The target is a transcriptional regulator from Cupriavidus, or possibly one domain of it.

Target sequence: MNTPLNQSALASAVDALGGLSKAATALNVTTNRLANWLKRGVPAERCPDIEAATGVPCEVLRPDVNWQVLRRIPTHVHSNGELQQSVVSGDER

Starting nanobody binder, numbered sequentially along the chain: EVQLVESGGGLVQPGGSLRLSCAASGYTVSRATNGWYRQAPGKGREFVAAILRDGSTYYADSVKGRFTISRDNSKNTVYLQMNSLRAEDTAVYYCAAYVRRGKLKEYWGQGTQVTVSS

This is the structural model for those sequences.
Amino acid sequence: MNTPLNQSALASAVDALGGLSKAATALNVTTNRLANWLKRGVPAERCPDIEAATGVPCEVLRPDVNWQVLRRIPTHVHSNGELQQSVVSGDER
Amino acid sequence: EVQLVESGGGLVQPGGSLRLSCAASGYTVSRATNGWYRQAPGKGREFVAAILRDGSTYYADSVKGRFTISRDNSKNTVYLQMNSLRAEDTAVYYCAAYVRRGKLKEYWGQGTQVTVSS
Repeated sequence: MNTPLNQSALASAVDALGGLSKAATALNVTTNRLANWLKRGVPAERCPDIEAATGVPCEVLRPDVNWQVLRRIPTHVHSNGELQQSVVSGDER
Repeated sequence: EVQLVESGGGLVQPGGSLRLSCAASGYTVSRATNGWYRQAPGKGREFVAAILRDGSTYYADSVKGRFTISRDNSKNTVYLQMNSLRAEDTAVYYCAAYVRRGKLKEYWGQGTQVTVSS
């Protein structure tokens, strides 16, 4: 099996959510901002929200970020009892 | 109820191979993101591999070329083939899935121990 058609896991998630408009609504962002993320990459601080909405792991979205360190500060518990920090949506400027 | 049950862990020598299985129930593996994570004692959770709904696969740099994630939709099972194992691969390996139940929810198995030791 060759390399996947694209290495943008966000694009795969957008398709799974039914396209750009539906995905933008699910992520609570404008379609223009989501399109820009598809072209330029995802801001690190938005990866947890995207993971929660799409199932694409933060580590896939931004492999350059040390998620192991960031995930040590728990804010809620997974269904199997593990703790995980959730990043609250806020001003991204 | 979503359940994930890992199996296939064990003791293996460096350079050896193991195949982990994650038997899923309560959802269809081809309709979800499935992944493998691992945790060594005293360390945080480390991403290993993921397979998305469209079949695309992604790997941590530390395992690329050695590990392969796959799924068998007829058995509703996700696999992790681990080749060329090293001591640093020693960990409890967890199967995880993101499954839509209204909202998307994350589910985890109980883990299977992999020990790579002379």

Every structure and binding outcome described here comes from computation, not from experiment.

The first step makes the swaps Tyr58→Asn/Tyr98→Ile in the binder. Tyr58, in CDR2, rests against the target's Ala9 and Val60, while Tyr98, in CDR3, lies against target Glu51 and Gly55 and hydrogen-bonds to the glutamate. Predicted binding is reduced, and the starting design remains the current lead. The variant has no reliable placement on the target. Losing two aromatic rings probably removes useful contact surface, but the cost cannot be assigned to either swap.

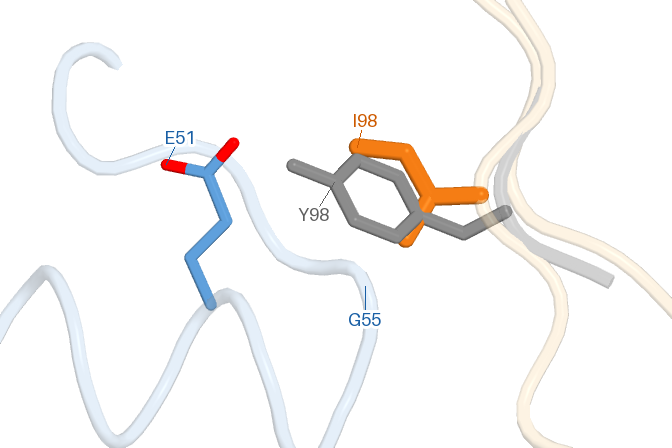
Tyr98→Ile beside target Glu51 and Gly55, with the old side chain in gray, the new one in orange and target residues in blue. In every panel, a dashed line is a polar contact in that particular model; the discussion ignores those that don't recur across predictions.

Step 2 tries Leu52→Ala/Tyr58→Phe, both in CDR2. Leu52 touches target Val56, close to the Ala9 and Val60 patch under Tyr58. The pair underperforms in silico and is dropped. No dependable bound structure emerges, so the cause could be the shortened aliphatic side chain, the missing hydroxyl or both.

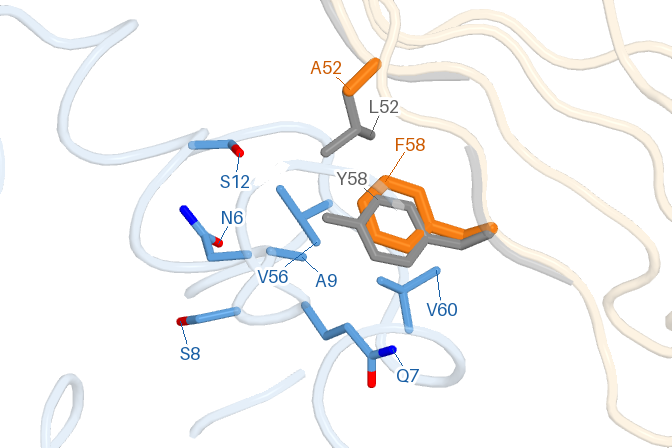
Leu52→Ala/Tyr58→Phe with target residues including Ser8, Ala9, Val56 and Val60.

In step 3, Lys103→Arg changes a CDR3 residue that has no lasting contact with the target. Predicted binding is essentially unchanged, and the swap is not kept. Arginine finds no steady partner either. The binder shifts, bringing its framework Gln39 against target Ile73 and its Trp108 against target Pro74 and Leu83, without evident benefit.

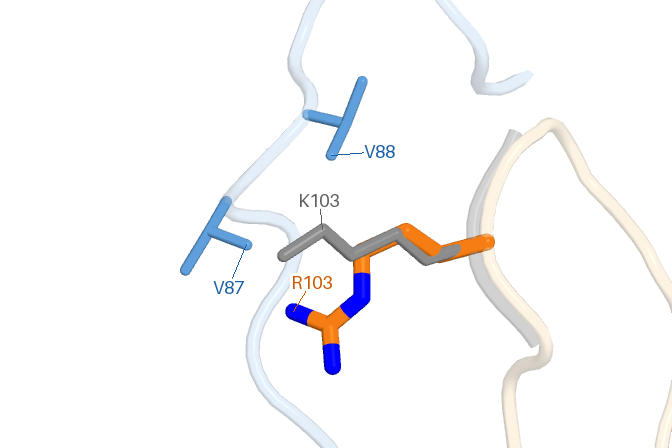
Lys103→Arg, shown with target Val87 and Val88.

Step 4 makes Tyr58→Val alone, replacing the ring that covers target Ala9 and Val60. Predicted affinity falls, so tyrosine stays. The variant cannot be placed with confidence. Valine is hydrophobic but short, which suggests that this patch needs the reach of tyrosine, and perhaps its hydroxyl, as well as a nonpolar surface.

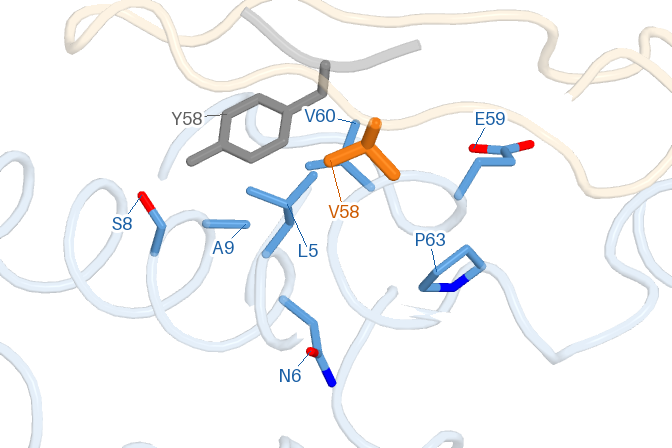
Tyr58→Val with target residues including Leu5, Ala9, Glu59 and Val60.

Leu52→Val, in step 5, shortens the CDR2 side chain that meets target Val56. The modelled interaction gets weaker, and leucine is retained. The bound arrangement becomes uncertain. Valine branches right beside the backbone and is one carbon smaller, so it may fail to fill the space that leucine occupies.

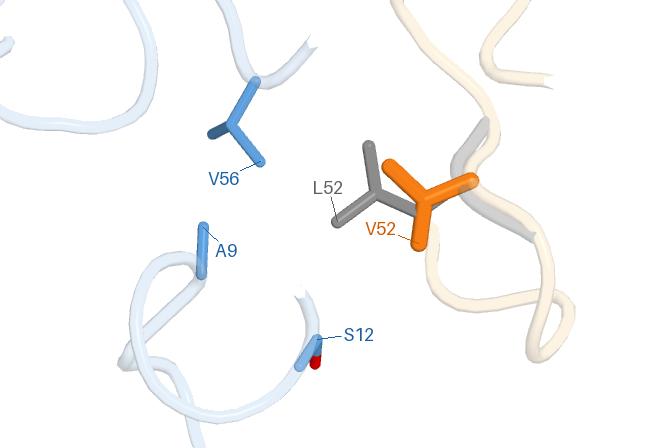
Leu52→Val near target Ala9, Ser12 and Val56.

Step 6 introduces Thr57→Met at a CDR2 position that makes no consistent target contact. Predicted affinity stays about level, and the current lead stands. Although the binder moves, methionine also fails to engage the target, so its extra hydrophobic surface apparently has nothing to cover.

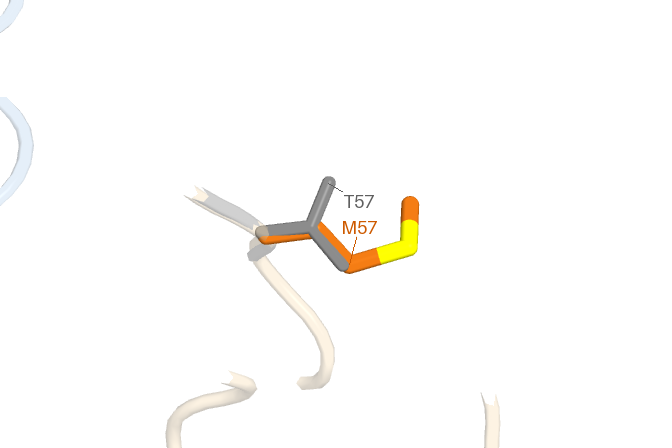
Thr57→Met, with no target residue near enough to draw.

Step 7 combines Tyr98→Asn/Leu104→Arg in CDR3. Tyr98 bonds to target Glu51 and touches Gly55, and Leu104 leans on target Thr54. The variant performs about as well as the current lead in silico and is not adopted. Asn98 keeps only the Gly55 contact, while Arg104 stretches along target residues Ala52 to Gly55 and hydrogen-bonds to the backbone of Ala52 and Ala53. In the shifted complex, binder Arg45 also meets target Pro74. Arginine suits the exposed carbonyls at a helix end, so its gains may offset a loss at position 98, though the two effects are not separated.

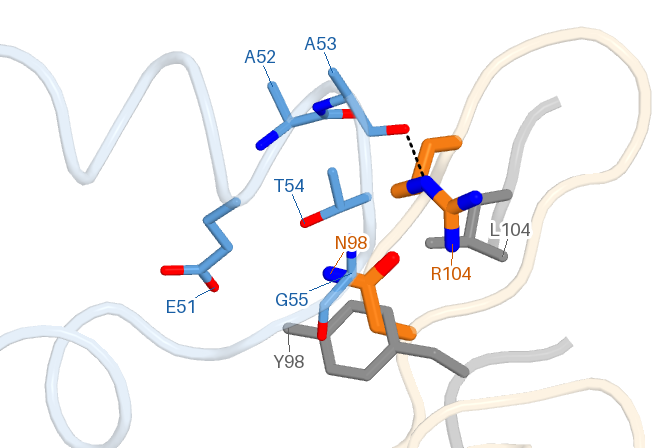
Tyr98→Asn/Leu104→Arg along the target stretch from Glu51 to Gly55.

Step 8, Leu104→Val, puts a smaller residue in place of the leucine on target Thr54. There is little change in predicted binding, and leucine remains. Val104 touches target Ala52, Thr54 and Gly55. As the binder resettles, its Thr33 and Tyr58 gain hydrogen bonds to the target backbone at Gly55 and Ala9, respectively. However, binder Tyr98 loses its bond to Glu51, and binder Phe47 leaves target Pro57. These changes plausibly cancel.

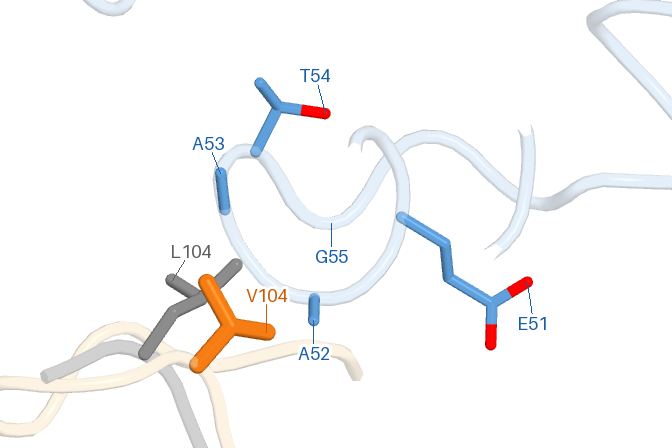
Leu104→Val with target residues including Ala52, Thr54 and Gly55.

In step 9, Glu106→Leu replaces a CDR3 carboxylate that sits close to another, that of target Glu51. Predicted binding is improved, and this variant becomes the current lead. The binder shifts, but Leu106 makes no persistent target contact. The gain therefore probably comes from relieving repulsion between two negative charges, which a swap can do without adding a contact of its own.

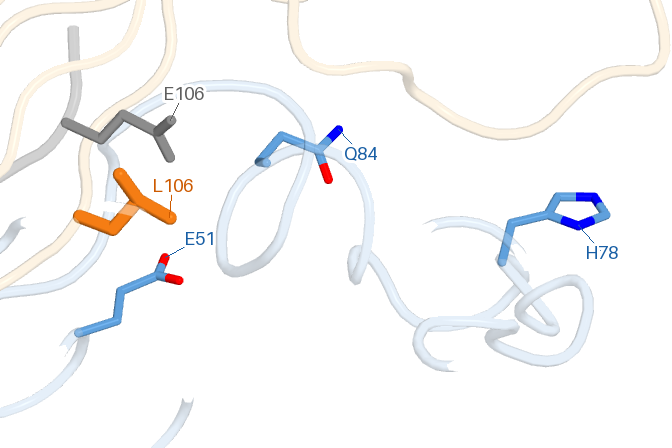
Glu106→Leu with target Glu51, His78 and Gln84.

With Leu106 in place, step 10 makes Tyr98→Phe, keeping the ring that lies on target Glu51 and Gly55 while removing the hydroxyl that bonds to Glu51. Predicted affinity falls sharply, and the swap is discarded. No trustworthy complex is obtained. A likely explanation is that a ring pressed against a carboxylate needs a hydrogen-bond donor to compensate for the water it displaces.

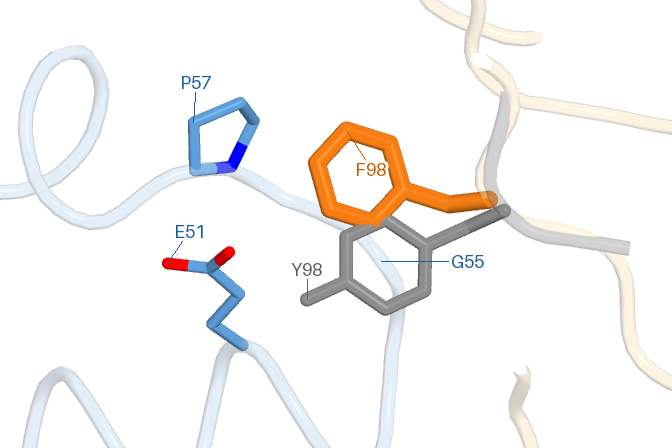
Tyr98→Phe beside target Glu51, Gly55 and Pro57.

Step 11 turns to CDR2 with Asp54→Tyr, where the aspartate hydrogen-bonds to target Ser12. The swap is predicted to impair binding severely, so aspartate is kept. The variant's position on the target is unresolved. A compact carboxylate readily accepts a bond from serine, whereas tyrosine may be too long to reproduce that geometry.

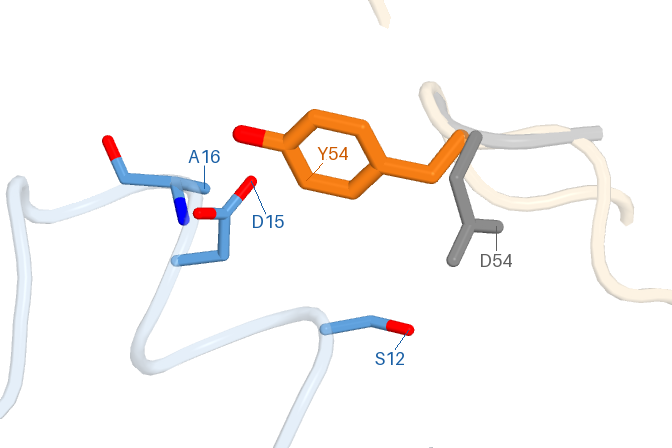
Asp54→Tyr near target Ser12, Asp15 and Ala16.

Step 12 changes the neighbouring residue with Arg53→Trp. The arginine only grazes target Ala16. The modelled interaction gets stronger, and Trp53 joins Leu106 in the current lead. In the adjusted complex, the indole lies against Ser12 and Ala16 on a target helix and Val56 on a target loop. A broad ring probably suits this largely nonpolar surface better than a flexible, charged side chain does.

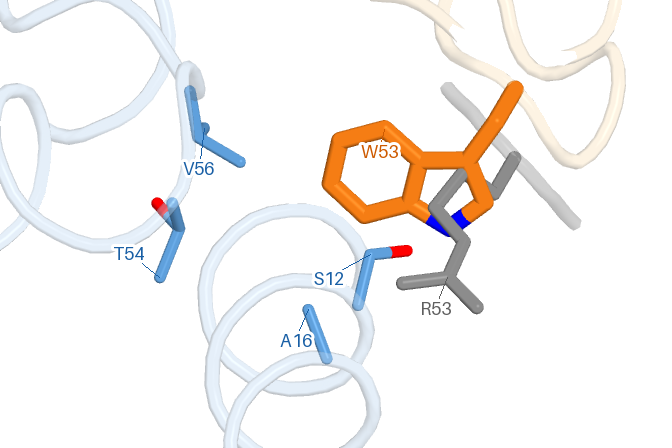
Arg53→Trp with target Ser12, Ala16, Thr54 and Val56.

Thr33→Ile/Tyr98→Lys follows in step 13. In the current lead, Thr33 of CDR1 hydrogen-bonds to the backbone of target Gly55 and touches Gly55 and Pro57, while Tyr98 engages Glu51 and Gly55. This variant underperforms in silico and is set aside. After a shift, Ile33 touches target Gly55 and Val56 without a hydrogen bond. Lys98 forms a salt bridge with Glu51 and bonds to the Gly55 backbone. The new charge pair apparently cannot make up for losing the threonine hydroxyl, the aromatic ring or both.

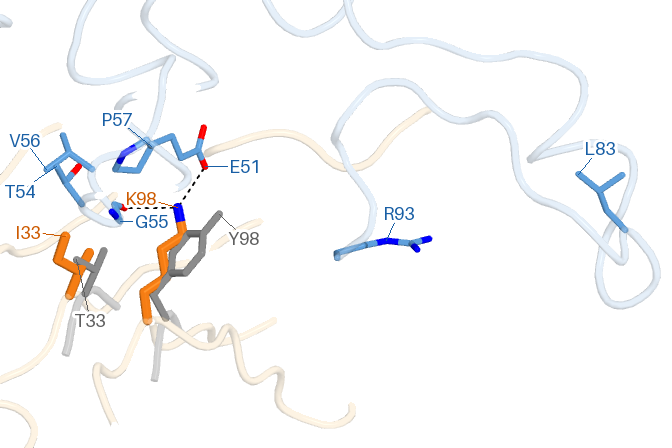
Thr33→Ile/Tyr98→Lys with target residues including Glu51, Gly55, Val56 and Pro57.

Step 14, Tyr107→Asn, alters a CDR3 residue that just brushes target Gly81. Predicted binding is about the same, so the current lead is retained. The binder moves, and Asn107 has no regular target partner. Unlike the tyrosines at positions 58 and 98, this one seems to contribute little to the interface.

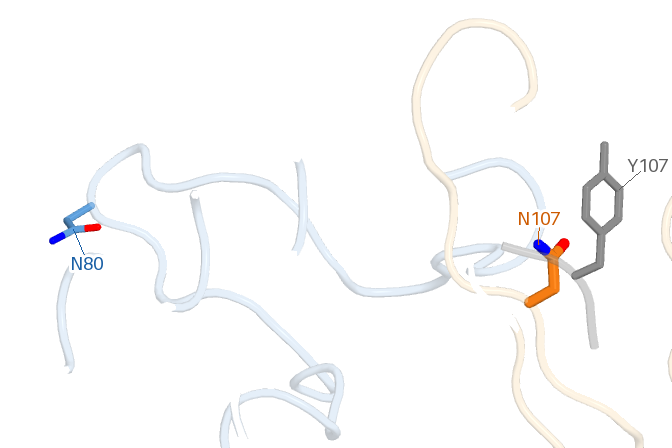
Tyr107→Asn, shown with target Asn80.

Step 15 pairs Asp54→Leu/Tyr107→Asp, changing both the partner of target Ser12 and the residue that skims target Gly81. Predicted binding is greatly reduced, and neither swap is carried forward. No convincing bound arrangement is found. Leucine cannot hydrogen-bond through its side chain, and steps 11 and 14 make position 54 the likelier cause, although the new negative charge at 107 could also matter.

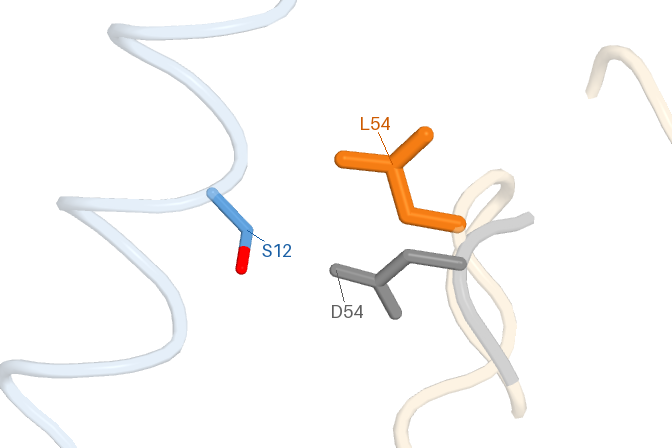
Asp54→Leu beside target Ser12.

In step 16, Leu52→Asp replaces a leucine that now makes only light contact with target Ser12 and Val56. The modelled interaction gets much weaker, and leucine stays. The variant cannot be positioned reliably, and such light contacts do not by themselves explain so large a loss. Leucine may help shape CDR2, or a charge may be costly beside nonpolar Val56 and the binder's own Asp54.

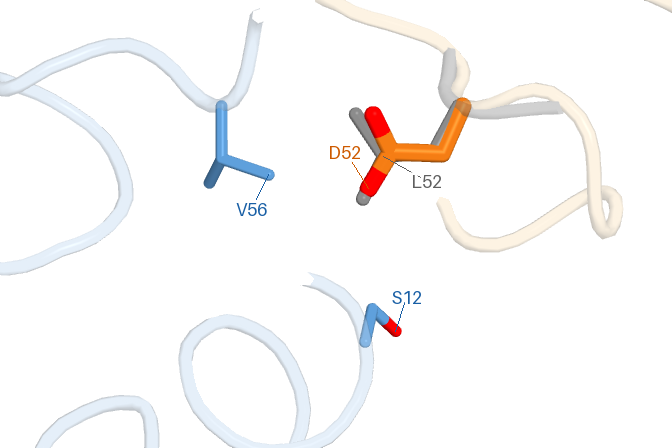
Leu52→Asp near target Ser12 and Val56.

Step 17 makes Tyr58→Ser. In the current lead, the tyrosine covers target Ala9 and Val60 and hydrogen-bonds to Ser8 and the Ala9 backbone. Predicted affinity falls steeply, and the swap is rejected. There is no well-defined complex to inspect. Serine keeps a hydroxyl but probably holds it too near the backbone to reach those partners, and like valine it offers no ring.

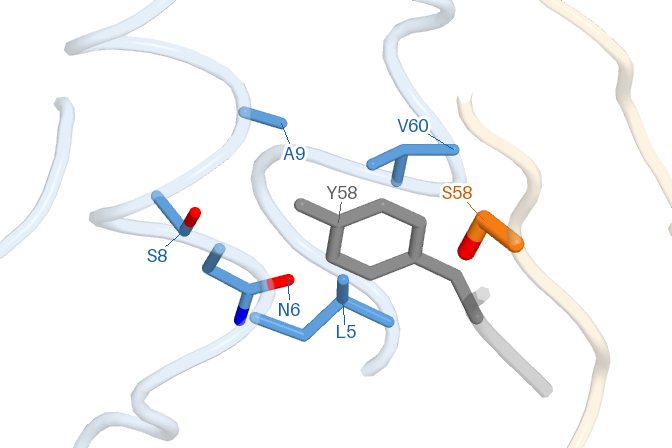
Tyr58→Ser with target residues including Leu5, Ser8, Ala9 and Val60.

Step 18 combines Tyr98→Trp/Lys103→Arg. Tyr98 bonds to target Glu51 and lies against Glu51 and Gly55, whereas Lys103 has no stable target contact. The variant outperforms the current lead in silico by a wide margin and replaces it. Trp98 preserves the tyrosine's contacts, including the hydrogen bond, and also reaches target Pro57. The binder shifts so that its framework Tyr37 bonds to target Glu59 and Arg71, while its Thr33 loses packing against Gly55 and its Gly44 loses a backbone bond to target Gln68. Arg103 still has no steady partner and made little difference alone in the starting design, so tryptophan is the likely source of the gain. Its indole offers a larger ring together with an NH donor for the carboxylate.

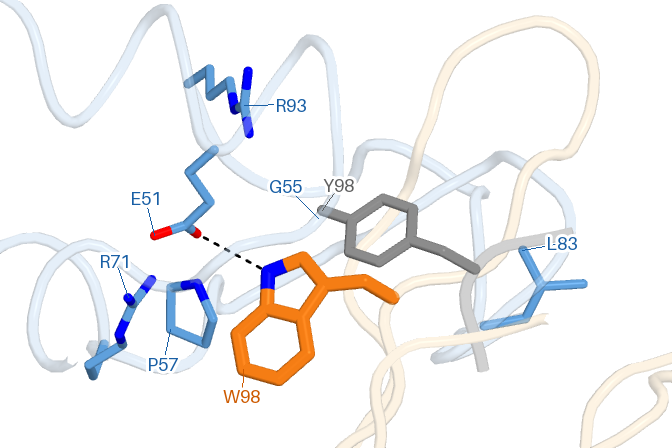
Tyr98→Trp with target residues including Glu51, Gly55, Pro57 and Arg71.

The best design overall carries Arg53→Trp/Tyr98→Trp/Lys103→Arg/Glu106→Leu. Its predicted binding is greatly improved over the start, and its interface is modelled with confidence.

Final sequence: EVQLVESGGGLVQPGGSLRLSCAASGYTVSRATNGWYRQAPGKGREFVAAILWDGSTYYADSVKGRFTISRDNSKNTVYLQMNSLRAEDTAVYYCAAWVRRGRLKLYWGQGTQVTVSS

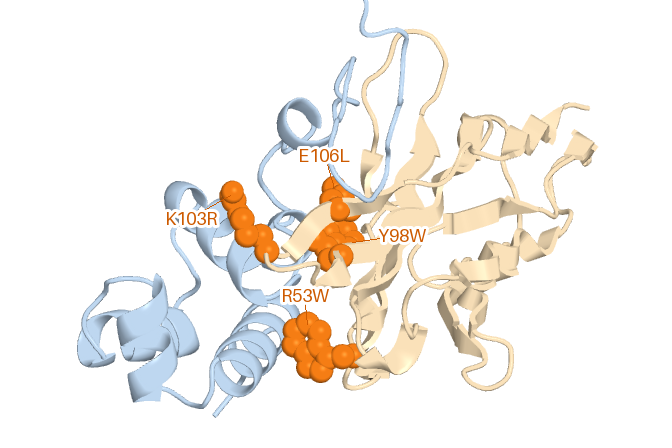
The whole final complex, with the target in pale blue, the binder in pale orange and the side chains that differ from the start as orange spheres.

Against this target, the predictions favor aromatic side chains at three binder positions. Position 98 does best with tryptophan, which covers target Gly55 and Pro57 while donating a hydrogen bond to Glu51. Tryptophan at 53 spans target Ser12, Ala16, Thr54 and Val56. Tyrosine at 58 covers target Leu5, Ala9 and Val60 and bonds to the Ala9 backbone.

Around these rings, the predictions favor keeping binder Asp54 as the partner of target Ser12, a full-length leucine at 52, and uncharged leucine over glutamate at 106. In the final model, binder Thr33 and Arg100 bond to the target backbone at Gly55 and Ala53, respectively. Framework residues Tyr37, Arg45, Phe47 and Trp108 extend the interface over target Glu59, Val60, Arg71 and Ile73, although no swap tests them. Binder positions 57, 103, 104 and 107 tolerate the single swaps tried but gain nothing clear from them.

The predictions argue against small side chains at 52 or 58, a negative charge at 52 or 106, and bulky or nonpolar replacements for Asp54. At 98, they disfavor a ring that meets target Glu51 without offering it a hydrogen bond.